Mutations in an antibody Fv modelled against a Parasitiformes SH3 domain-binding glutamic acid-rich-like protein

Target, possibly a single domain of the protein: MVIKMYVSGISASKEVKKNQQRALMILESIKVPFESIDITEPGKEEDRDFMKEHCKKVDGVCTLPPHFFNEKEYCGDFEDFDQATEEDRLILFLKLDPSEYNLNGSHDRASAPKACTTTTA

Starting Fv, with heavy (H:) and light (L:) chains each numbered sequentially: VH: QVHLQQSGAELMKPGASVKISCKATGYTITDNMMEWVKQRPGHGLEWLGEIVPVLRKAHYNEKFKGKATFTTDTSSNTAYMQLSSLTSEDSAVYYCSRGSYERGMDYWGQGTSVTVSS VL: DIVMTQATPSIPVTPGESVSISCRSNKSLLFSIGNYRLYWFLQRPGQSPRLLIFRASNRDSGVPDRFSGSGSGTAFTLRISRVEAADVGIYFCLQNAFLPSTFGAGTKLELK

Here is the predicted structure of the unmutated complex.
């Protein structure tokens, strides 16, 4: 099973770049194997079209990248990913088998206080 | 020009605790993971774990769980590692290293020597 | 834990020679297509480790092209052509495909 993270590299706004970096860091930290697919790269037209066909839409327009797939099955956009992370259910959100991963996504944050994005002194 | 500056050498007594700092310049620590590595002569390099500052979450090598605690202070752009209940086995050089998805451990601090007297 | 094996603890060399350093894992380090989570570091005497190669075959910025990485699956090689005196030190491999990340024991490159 391969998680696919569809990203926008060239034209990404500051918010999109921030969200993409956060998602990359989270996936890396829990050692979930994934491919990052930059839909703005030459030769990625088929991948871009696939993403646009299946992504979450508001008023007929795909929500902002990144978008997450398990192979061909849509998991959600960054808002959904972030929500799943907050609710400690990331492995389930990615449609992965918890028994195959050392970390249970549904329990990653169950016993800890909700993290602030700053650890202000 | 990313740089990681670690605190100075520590001479400690058994049973004490020590806190090592790792101040980052040239990037914001919430943009990356921070890795911690232990080096003893004859034992090579051992990964202690990592902290993901934006999530305030750490992954510890099970061998060091309860021994090492990772924290960050984003206002000072500094990562910390505390070692508790020190023994002679904790005498080592400790490194912080920036973790990135692309390049892994791409920048390393200069190391902090901890010596635990008998 | 994933065991990383560097079978040769020390390799004596003469400047100008080429050398290969091997690293094997007891489990495939394939993370995703084309992405082996295998890294090479050099630690010169008295210094902290320095990244040389990331993801099996990619040179880090500022690393001379006489360093190259290759391999796949469970077997990886760092090749150094035209060894220079500045290349002496200990070479470590690291896997970052599984928690905990683990290092090889190191291969010391030393002048004859």
């Amino acid at each position: 099973m391969v998680i696919k993270m569809y990203v926008s590299g060239i034209s990404a706004s500051k918010e999109v770049k921030k969200n993409q970096q956060r998602a990359l860091m989270i996936l890396e930290s829990i050692k979930v194997p994934f491919e990052s697919i930059d839909i703005t790269e030459p030769g990625k037209e088929e991948d871009r079209d696939f993403m646009k066909e299946h992504c979450k839409k508001v008023d007929g327009v795909c929500t902002l990248p990144p978008h997450f797939f398990n192979e061909k099955e849509y998991c959600g956009d960054f808002e959904d990913f972030d929500q799943a992370t907050e609710e400690d259910r990331l492995i389930l959100f990615l449609k992965l088998d918890p028994s195959e991963y050392n970390l249970n996504g549904s329990h990653d944050r169950a016993s800890a206080p909700k993290a602030c994005t700053t650890t202000t002194a | 020009q990313v740089h990681l500056q670690q605190s100075g050498a520590e001479l400690m007594k058994p049973g004490a605790s020590v806190k090592i700092s790792c101040k980052a310049t040239g990037y914001t620590i919430t943009d990356n993971m921070m890795e911690w590595v232990k080096q003893r002569p004859g034992h090579g390099l051992e990964w202690l774990g990592e902290i993901v500052p934006v999530l305030r979450k750490a992954h510890y090598n099970e061998k060091f769980k309860g021994k090492a605690t990772f924290t960050t202070d984003t206002s000072s752009n500094t990562a910390y590692m505390q070692l508790s209940s020190l023994t002679s086995e904790d005498s080592a050089v400790y490194y912080c290293s920036r973790g990135s998805y692309e390049r892994g451990m791409d920048y390393w601090g200069q190391g902090t020597s901890v010596t635990v007297s008998s | 834990d994933i065991v990383m094996t560097q079978a040769t603890p020390s390799i004596p060399v003469t400047p100008g020679e080429s050398v290969s350093i091997s690293c094997r894992s007891n489990k495939s380090l394939l993370f995703s297509i084309g992405n082996y989570r295998l890294y090479w570091f050099l630690q010169r005497p008295g210094q902290s480790p320095r990244l040389l190669i990331f993801r099996a075959s990619n040179r880090d910025s500022g690393v001379p092209d006489r360093f190259s990485g290759s391999g796949s699956g469970t077997a990886f090689t760092l090749r150094i052509s035209r060894v220079e005196a500045a290349d002496v030190g200990i070479y470590f491999c690291l896997q970052n495909a599984f928690l905990p990340s683990t290092f090889g024991a190191g291969t010391k490159l030393e002048l004859k």

Every structure and every effect on binding described here is predicted by computation, not measured.

1. H:Arg56Leu and H:Lys57Tyr replace two basic CDR-H2 residues, neither in steady contact with the target. Predicted binding is reduced relative to the starting design, which is kept. The model cannot place the variant reliably, and the original contacts offer no explanation.

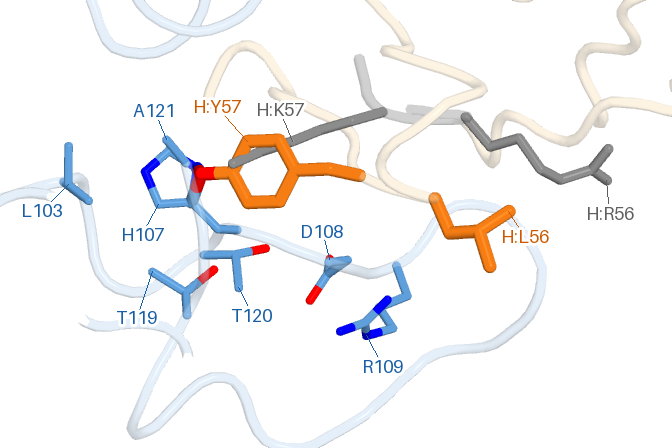
H:Arg56Leu and H:Lys57Tyr with target His107, Asp108 and Arg109; old side chains are gray, new ones orange and target residues blue. The close-ups each come from a single predicted structure, whose polar contacts are dashed; some don't hold up in repeat predictions, and the text doesn't count them.

2. H:Asp31Asn alters a CDR-H1 residue that grazes target Met25, and H:Val54His a CDR-H2 residue packed against that methionine. The calculation disfavors the pair, and both are dropped. No dependable pose emerges. A polar histidine may suit the methionine less well than valine does, but its effect cannot be separated from the asparagine's.

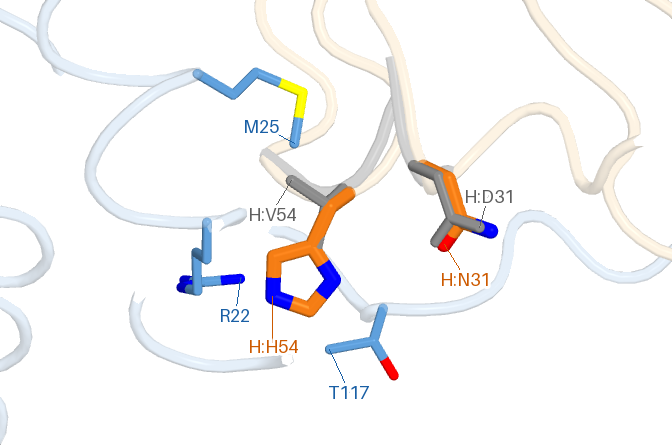
H:Asp31Asn and H:Val54His, overlaid on the earlier pose, with target Arg22 and Met25.

3. In CDR-L3, L:Asn96Tyr and L:Phe98Asp change residues lying lightly against target Lys31, the asparagine also reaching target Glu28. This design is less likely to bind, by the model, and is set aside. Its placement is uncertain, so nothing shows that the new acid pairs with the lysine.

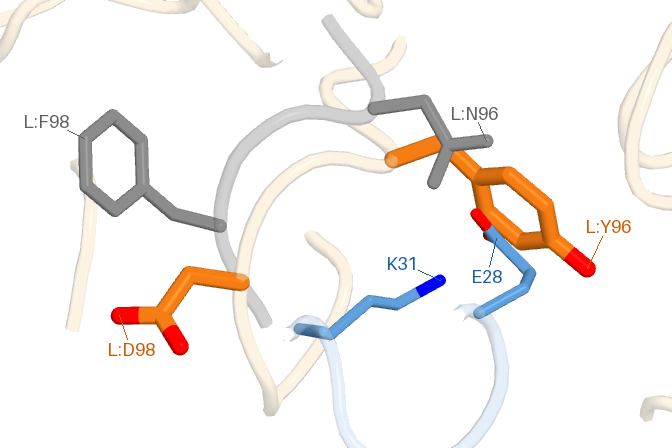
L:Asn96Tyr and L:Phe98Asp with target Glu28 and Lys31.

4. L:Leu99Tyr enlarges a CDR-L3 side chain that rests against target Lys31. The mutation is predicted to be damaging, so the starting design stands. Without a reliable pose the cause is unclear, although the ring may be hard to accommodate in this setting.

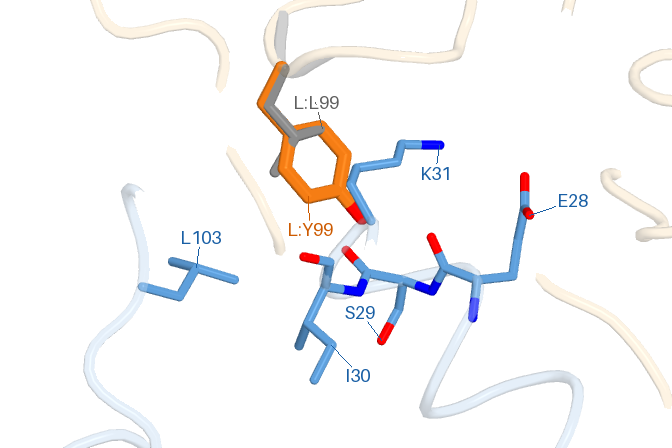
L:Leu99Tyr, overlaid on the earlier pose, with target Ser29 and Lys31.

5. H:Tyr101Ile replaces a CDR-H3 ring packed against target Leu24, Glu28 and Phe34, while L:Ile33Pro changes a CDR-L1 residue that skims target Glu35. Predicted binding is improved, and this becomes the best design so far. The Fv shifts, with H:Ile101 meeting target Leu24, Met25 and Glu28 and L:Pro33 brushing target Val2 and Glu35. The H:Asp31 backbone gains a hydrogen bond to target Gln21, though H:Met33, H:Val52 and H:His59 each lose an interaction. Isoleucine may fit the nonpolar face of the target helix better, or proline may stiffen its loop; neither is tested alone.

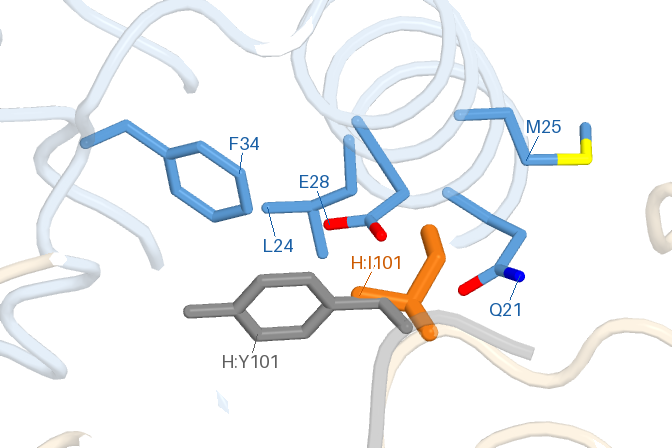
H:Tyr101Ile with target Leu24, Met25, Glu28 and Phe34.

6. L:Leu99Tyr is now made in this new background, where the leucine still lies against target Lys31. It is predicted to weaken binding and is not retained. The tyrosine keeps the lysine contact and hydrogen-bonds to the backbone of target Ser29. However, the pose moves and H:Met33 leaves target Met25, a loss that may outweigh both this bond and a new one from the H:Val54 backbone to target Arg22.

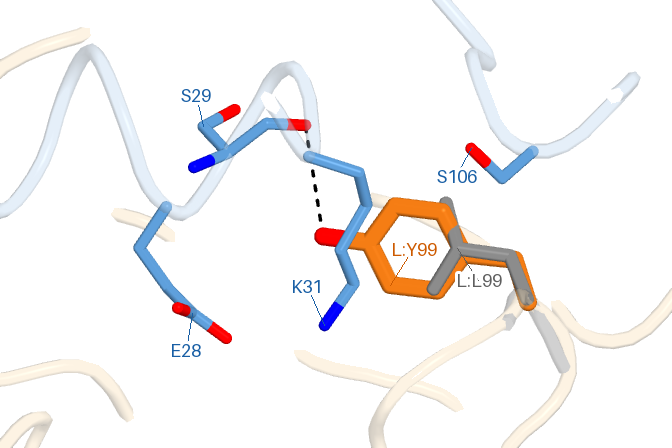
L:Leu99Tyr with target Glu28, Ser29 and Lys31.

7. H:Thr30Tyr in CDR-H1 and L:Ala97Val in CDR-L3 enlarge residues at the fringes of target Met25 and Lys31, respectively. The model makes this design less likely to bind, and it is discarded. Both new side chains remain marginal. As the Fv moves, H:Met33 regains target Ser29, H:Asp31 loses its bond to target Gln21, and L:Asn96 bonds to target Lys31 through its side chain instead of its backbone. The added bulk seems to disturb the fit without supplying useful packing.

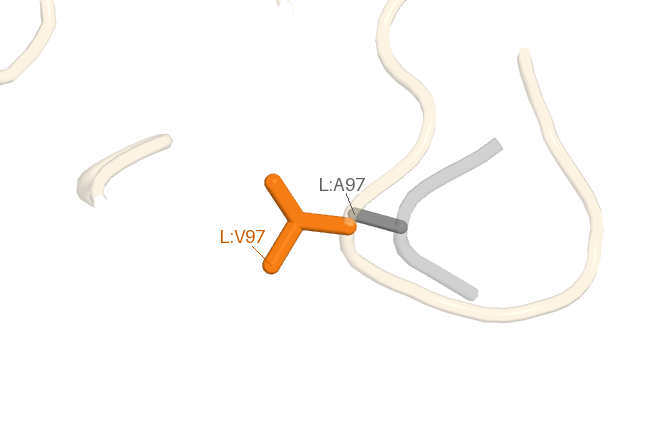
L:Ala97Val, with no target residue near enough to be drawn.

8. H:His59Asn changes a CDR-H2 residue packed on target Ser29, and L:Pro33Leu replaces the CDR-L1 proline bordering target Val2 and Glu35. Predicted binding is essentially unchanged, and the best design so far is kept. In an altered pose, the asparagine hydrogen-bonds to the backbone of target Ser29, while the leucine makes no steady contact. The effects may be small or may cancel.

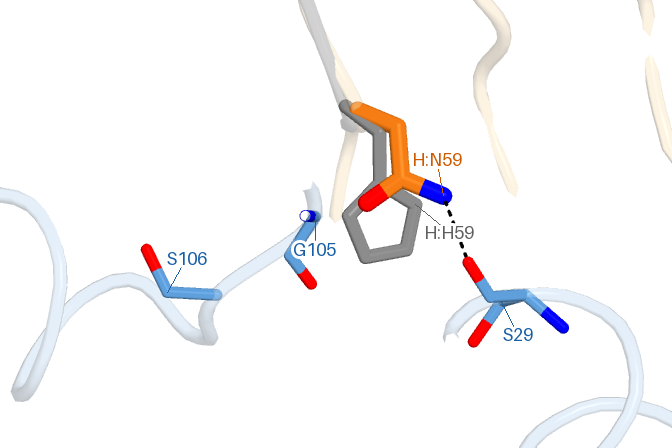
H:His59Asn with target Ser29.

9. H:Met33Phe introduces a ring in CDR-H1, where methionine contacts target Met25 and Glu28. The mutation is predicted to be advantageous and is carried forward. Phenylalanine keeps both contacts and extends to target Ser29, although the accompanying shift costs the bond from H:Asp31 to target Gln21 and the packing of H:Val54 on target Arg22. A broad, rigid ring probably covers this stretch of helix better than a flexible chain.

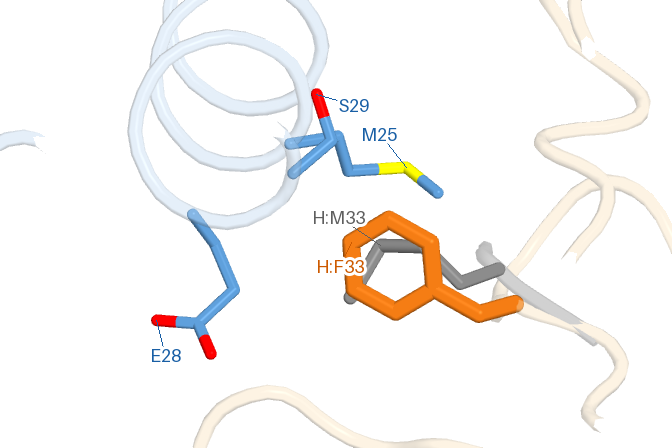
H:Met33Phe with target Met25, Glu28 and Ser29.

10. H:Val52Phe enlarges a CDR-H2 residue whose only packing partner is target Met25. The calculation favors it, making this the best design so far. The ring spans target Met25, Glu28 and Ser29, taking over the serine contact from H:Phe33. With the Fv resettled, the backbones of H:Asp31 and H:Val54 hydrogen-bond to target Gln21 and Arg22, respectively, and H:Leu55 reaches target Met25. Phenylalanine apparently fills space that valine left open.

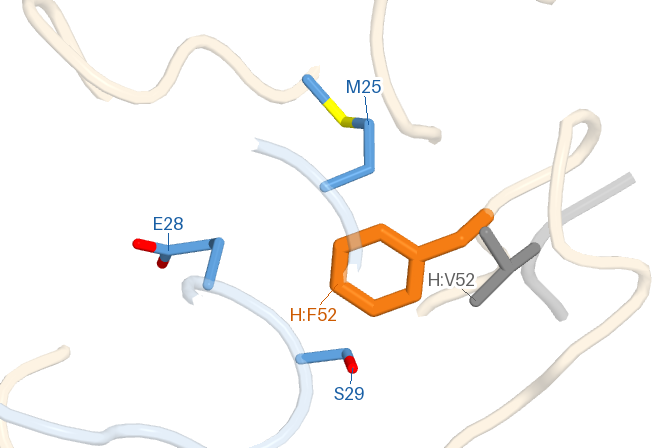
H:Val52Phe with target Met25, Glu28 and Ser29.

11. L:Leu99Tyr, at the leucine against target Lys31, is combined with L:Ser101Tyr, at a CDR-L3 position lacking steady target contact. Together they are predicted to strengthen binding, and both are adopted. Both rings pack on the lysine, with L:Tyr101 also hydrogen-bonding to it and L:Tyr99 to the backbone of target Ser29. The pose adjusts, separating L:Phe31 from target Phe34 and L:Phe98 from target Arg109. Tyrosines suit lysine, offering rings for its aliphatic stem and hydroxyls for polar contacts. Since L:Leu99Tyr alone was disfavored twice, the gain may depend on the second tyrosine, the new heavy-chain phenylalanines, or both.

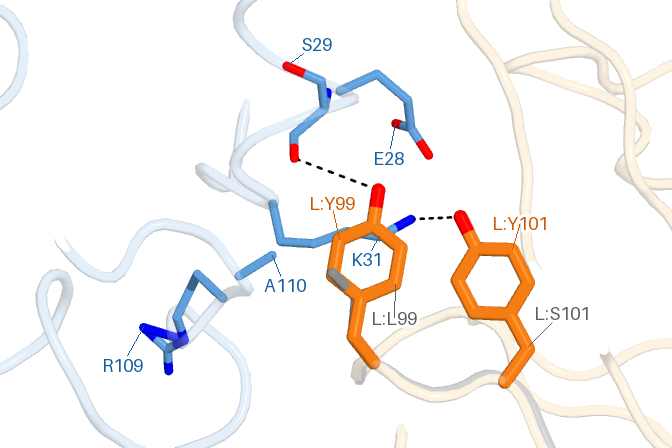
L:Leu99Tyr and L:Ser101Tyr with target Glu28, Ser29 and Lys31.

12. H:Val54Leu and H:Lys57Leu both lie in CDR-H2. The valine packs on target Met25 and bonds through its backbone to target Arg22, while the lysine now touches and hydrogen-bonds to target Ser29. Predicted binding falls, and neither mutation is kept. H:Leu54 merely packs on target Arg22, and H:Leu57 on target Arg109. In the shifted pose L:Phe31 recovers target Phe34, but H:Phe52 loses target Glu28. Giving up two hydrogen bonds to the helix is a plausible cause.

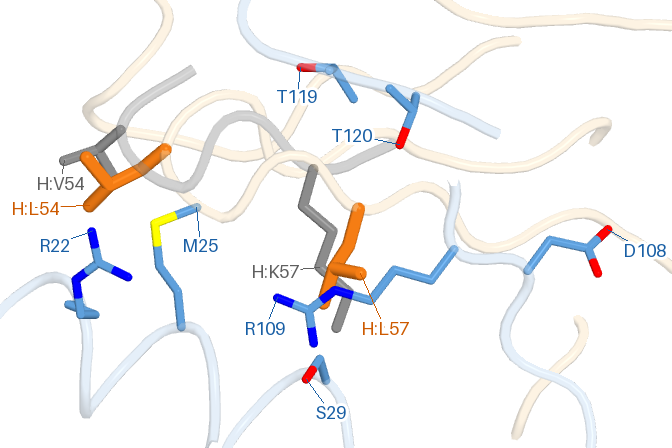
H:Val54Leu and H:Lys57Leu with target Arg22, Met25, Ser29 and Arg109.

13. H:Val54Leu, replacing the valine at target Arg22 and Met25, is next paired with L:Ser32Val, at a CDR-L1 residue touching target Val2. The combination is predicted to be severely damaging and is rejected. L:Val32 adds target Pro33 and Phe34, and L:Phe31 also reaches that phenylalanine. Yet H:Leu54 again retains only packing on target Arg22, H:Phe52 and H:Leu55 lose helix contacts, and H:His59 loses its bond to target Ser29. The Fv seems to gain light-chain contacts at the expense of its heavy-chain hold on the helix.

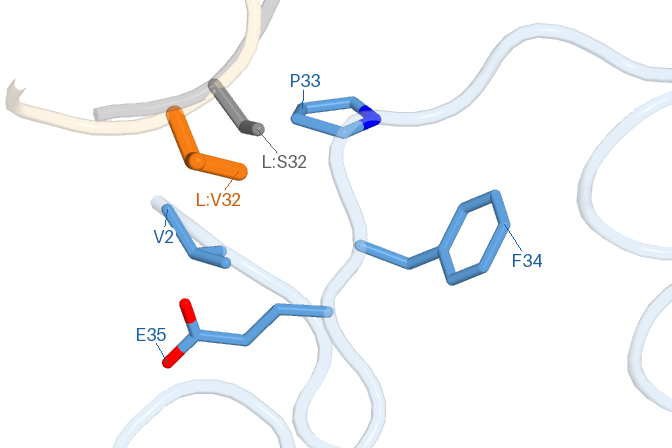
L:Ser32Val with target Val2, Pro33 and Phe34.

14. L:Phe31Val shrinks the CDR-L1 side chain lying across target Lys31, Val32 and Pro33. By the model, this design is far less likely to bind, so the phenylalanine stays. No trustworthy pose is found. As the only mutation, it suggests that the ring anchors the Fv on this target loop, which valine is probably too short to span.

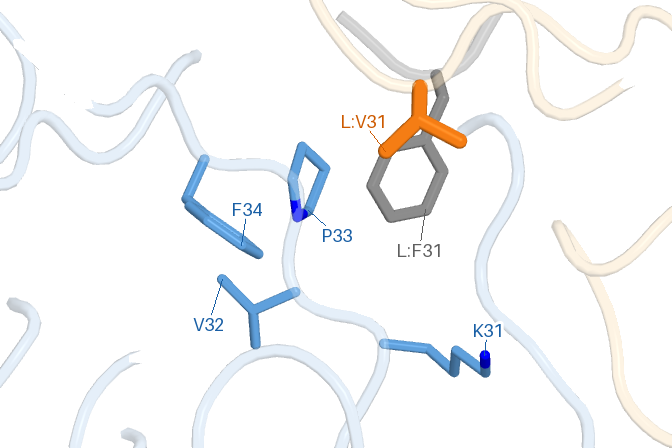
L:Phe31Val with target Lys31, Val32, Pro33 and Phe34.

15. H:Lys57Leu removes the lysine bonded to target Ser29, and L:Leu30Gln changes a CDR-L1 residue with no steady target contact. The pair is disfavored by the calculation and is not adopted. The glutamine finds no partner, while the leucine lies against target Pro113, Lys114 and Ala115. The pose changes, costing H:Phe52, H:Val54 and H:Leu55 one helix interaction each. As in design 12, the lysine's bond may help to seat CDR-H2, though neither design isolates it.

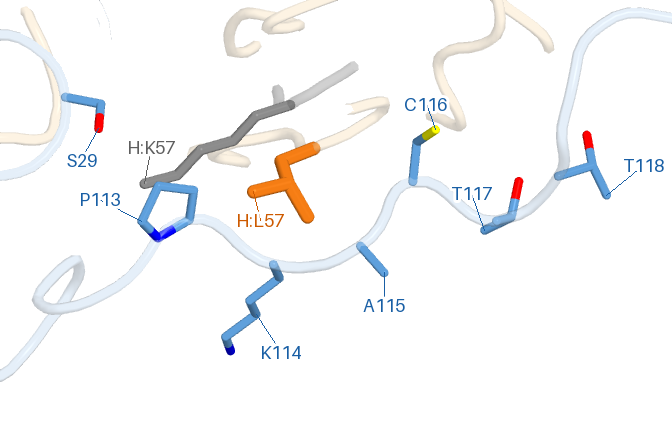
H:Lys57Leu with target Ser29, Pro113, Lys114 and Ala115.

The best design overall is design 11, which carries H:Met33Phe, H:Val52Phe, H:Tyr101Ile, L:Ile33Pro, L:Leu99Tyr and L:Ser101Tyr. It is predicted to be much more likely to bind than the starting Fv, although its interface is modelled with only moderate confidence.

Its sequence is: VH: QVHLQQSGAELMKPGASVKISCKATGYTITDNFMEWVKQRPGHGLEWLGEIFPVLRKAHYNEKFKGKATFTTDTSSNTAYMQLSSLTSEDSAVYYCSRGSIERGMDYWGQGTSVTVSS VL: DIVMTQATPSIPVTPGESVSISCRSNKSLLFSPGNYRLYWFLQRPGQSPRLLIFRASNRDSGVPDRFSGSGSGTAFTLRISRVEAADVGIYFCLQNAFYPYTFGAGTKLELK

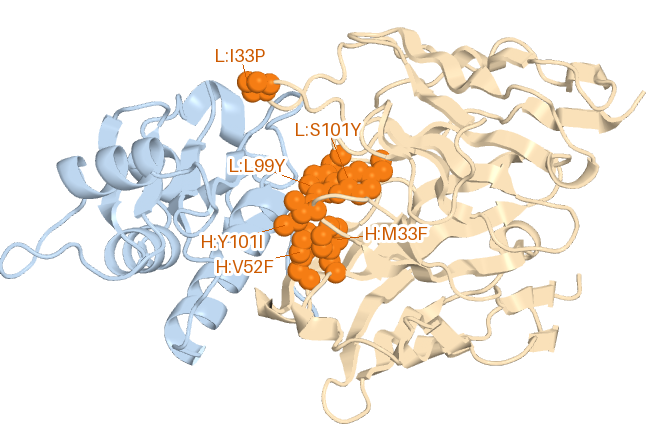
The whole final complex, with the target pale blue, the Fv pale orange and side chains that differ from the start as orange spheres.

Against this target, the predictions favor nonpolar coverage of the helix around Leu24, Met25, Glu28 and Ser29. Phenylalanines at H:33 and H:52 are each supported by a single-mutation design, with aliphatic H:Val54, H:Leu55 and H:Ile101 completing the surface. Polar contacts border it: H:Asp31 to target Gln21, the H:Val54 backbone to target Arg22, H:Lys57 and H:His59 to target Ser29, and a salt bridge from L:Arg37 to target Glu28. On the adjoining target loop, the model favors a large ring at L:31 and tyrosines at both L:99 and L:101 around target Lys31.

The calculations argue against shrinking L:Phe31 to valine and, in the backgrounds tried, against introducing L:Tyr99 alone. Designs replacing H:Val54 or H:Lys57, or adding bulk at the marginal H:30 and L:97, are also disfavored, though these changes always came in pairs. New contacts elsewhere are not predicted to compensate for a looser hold on the helix.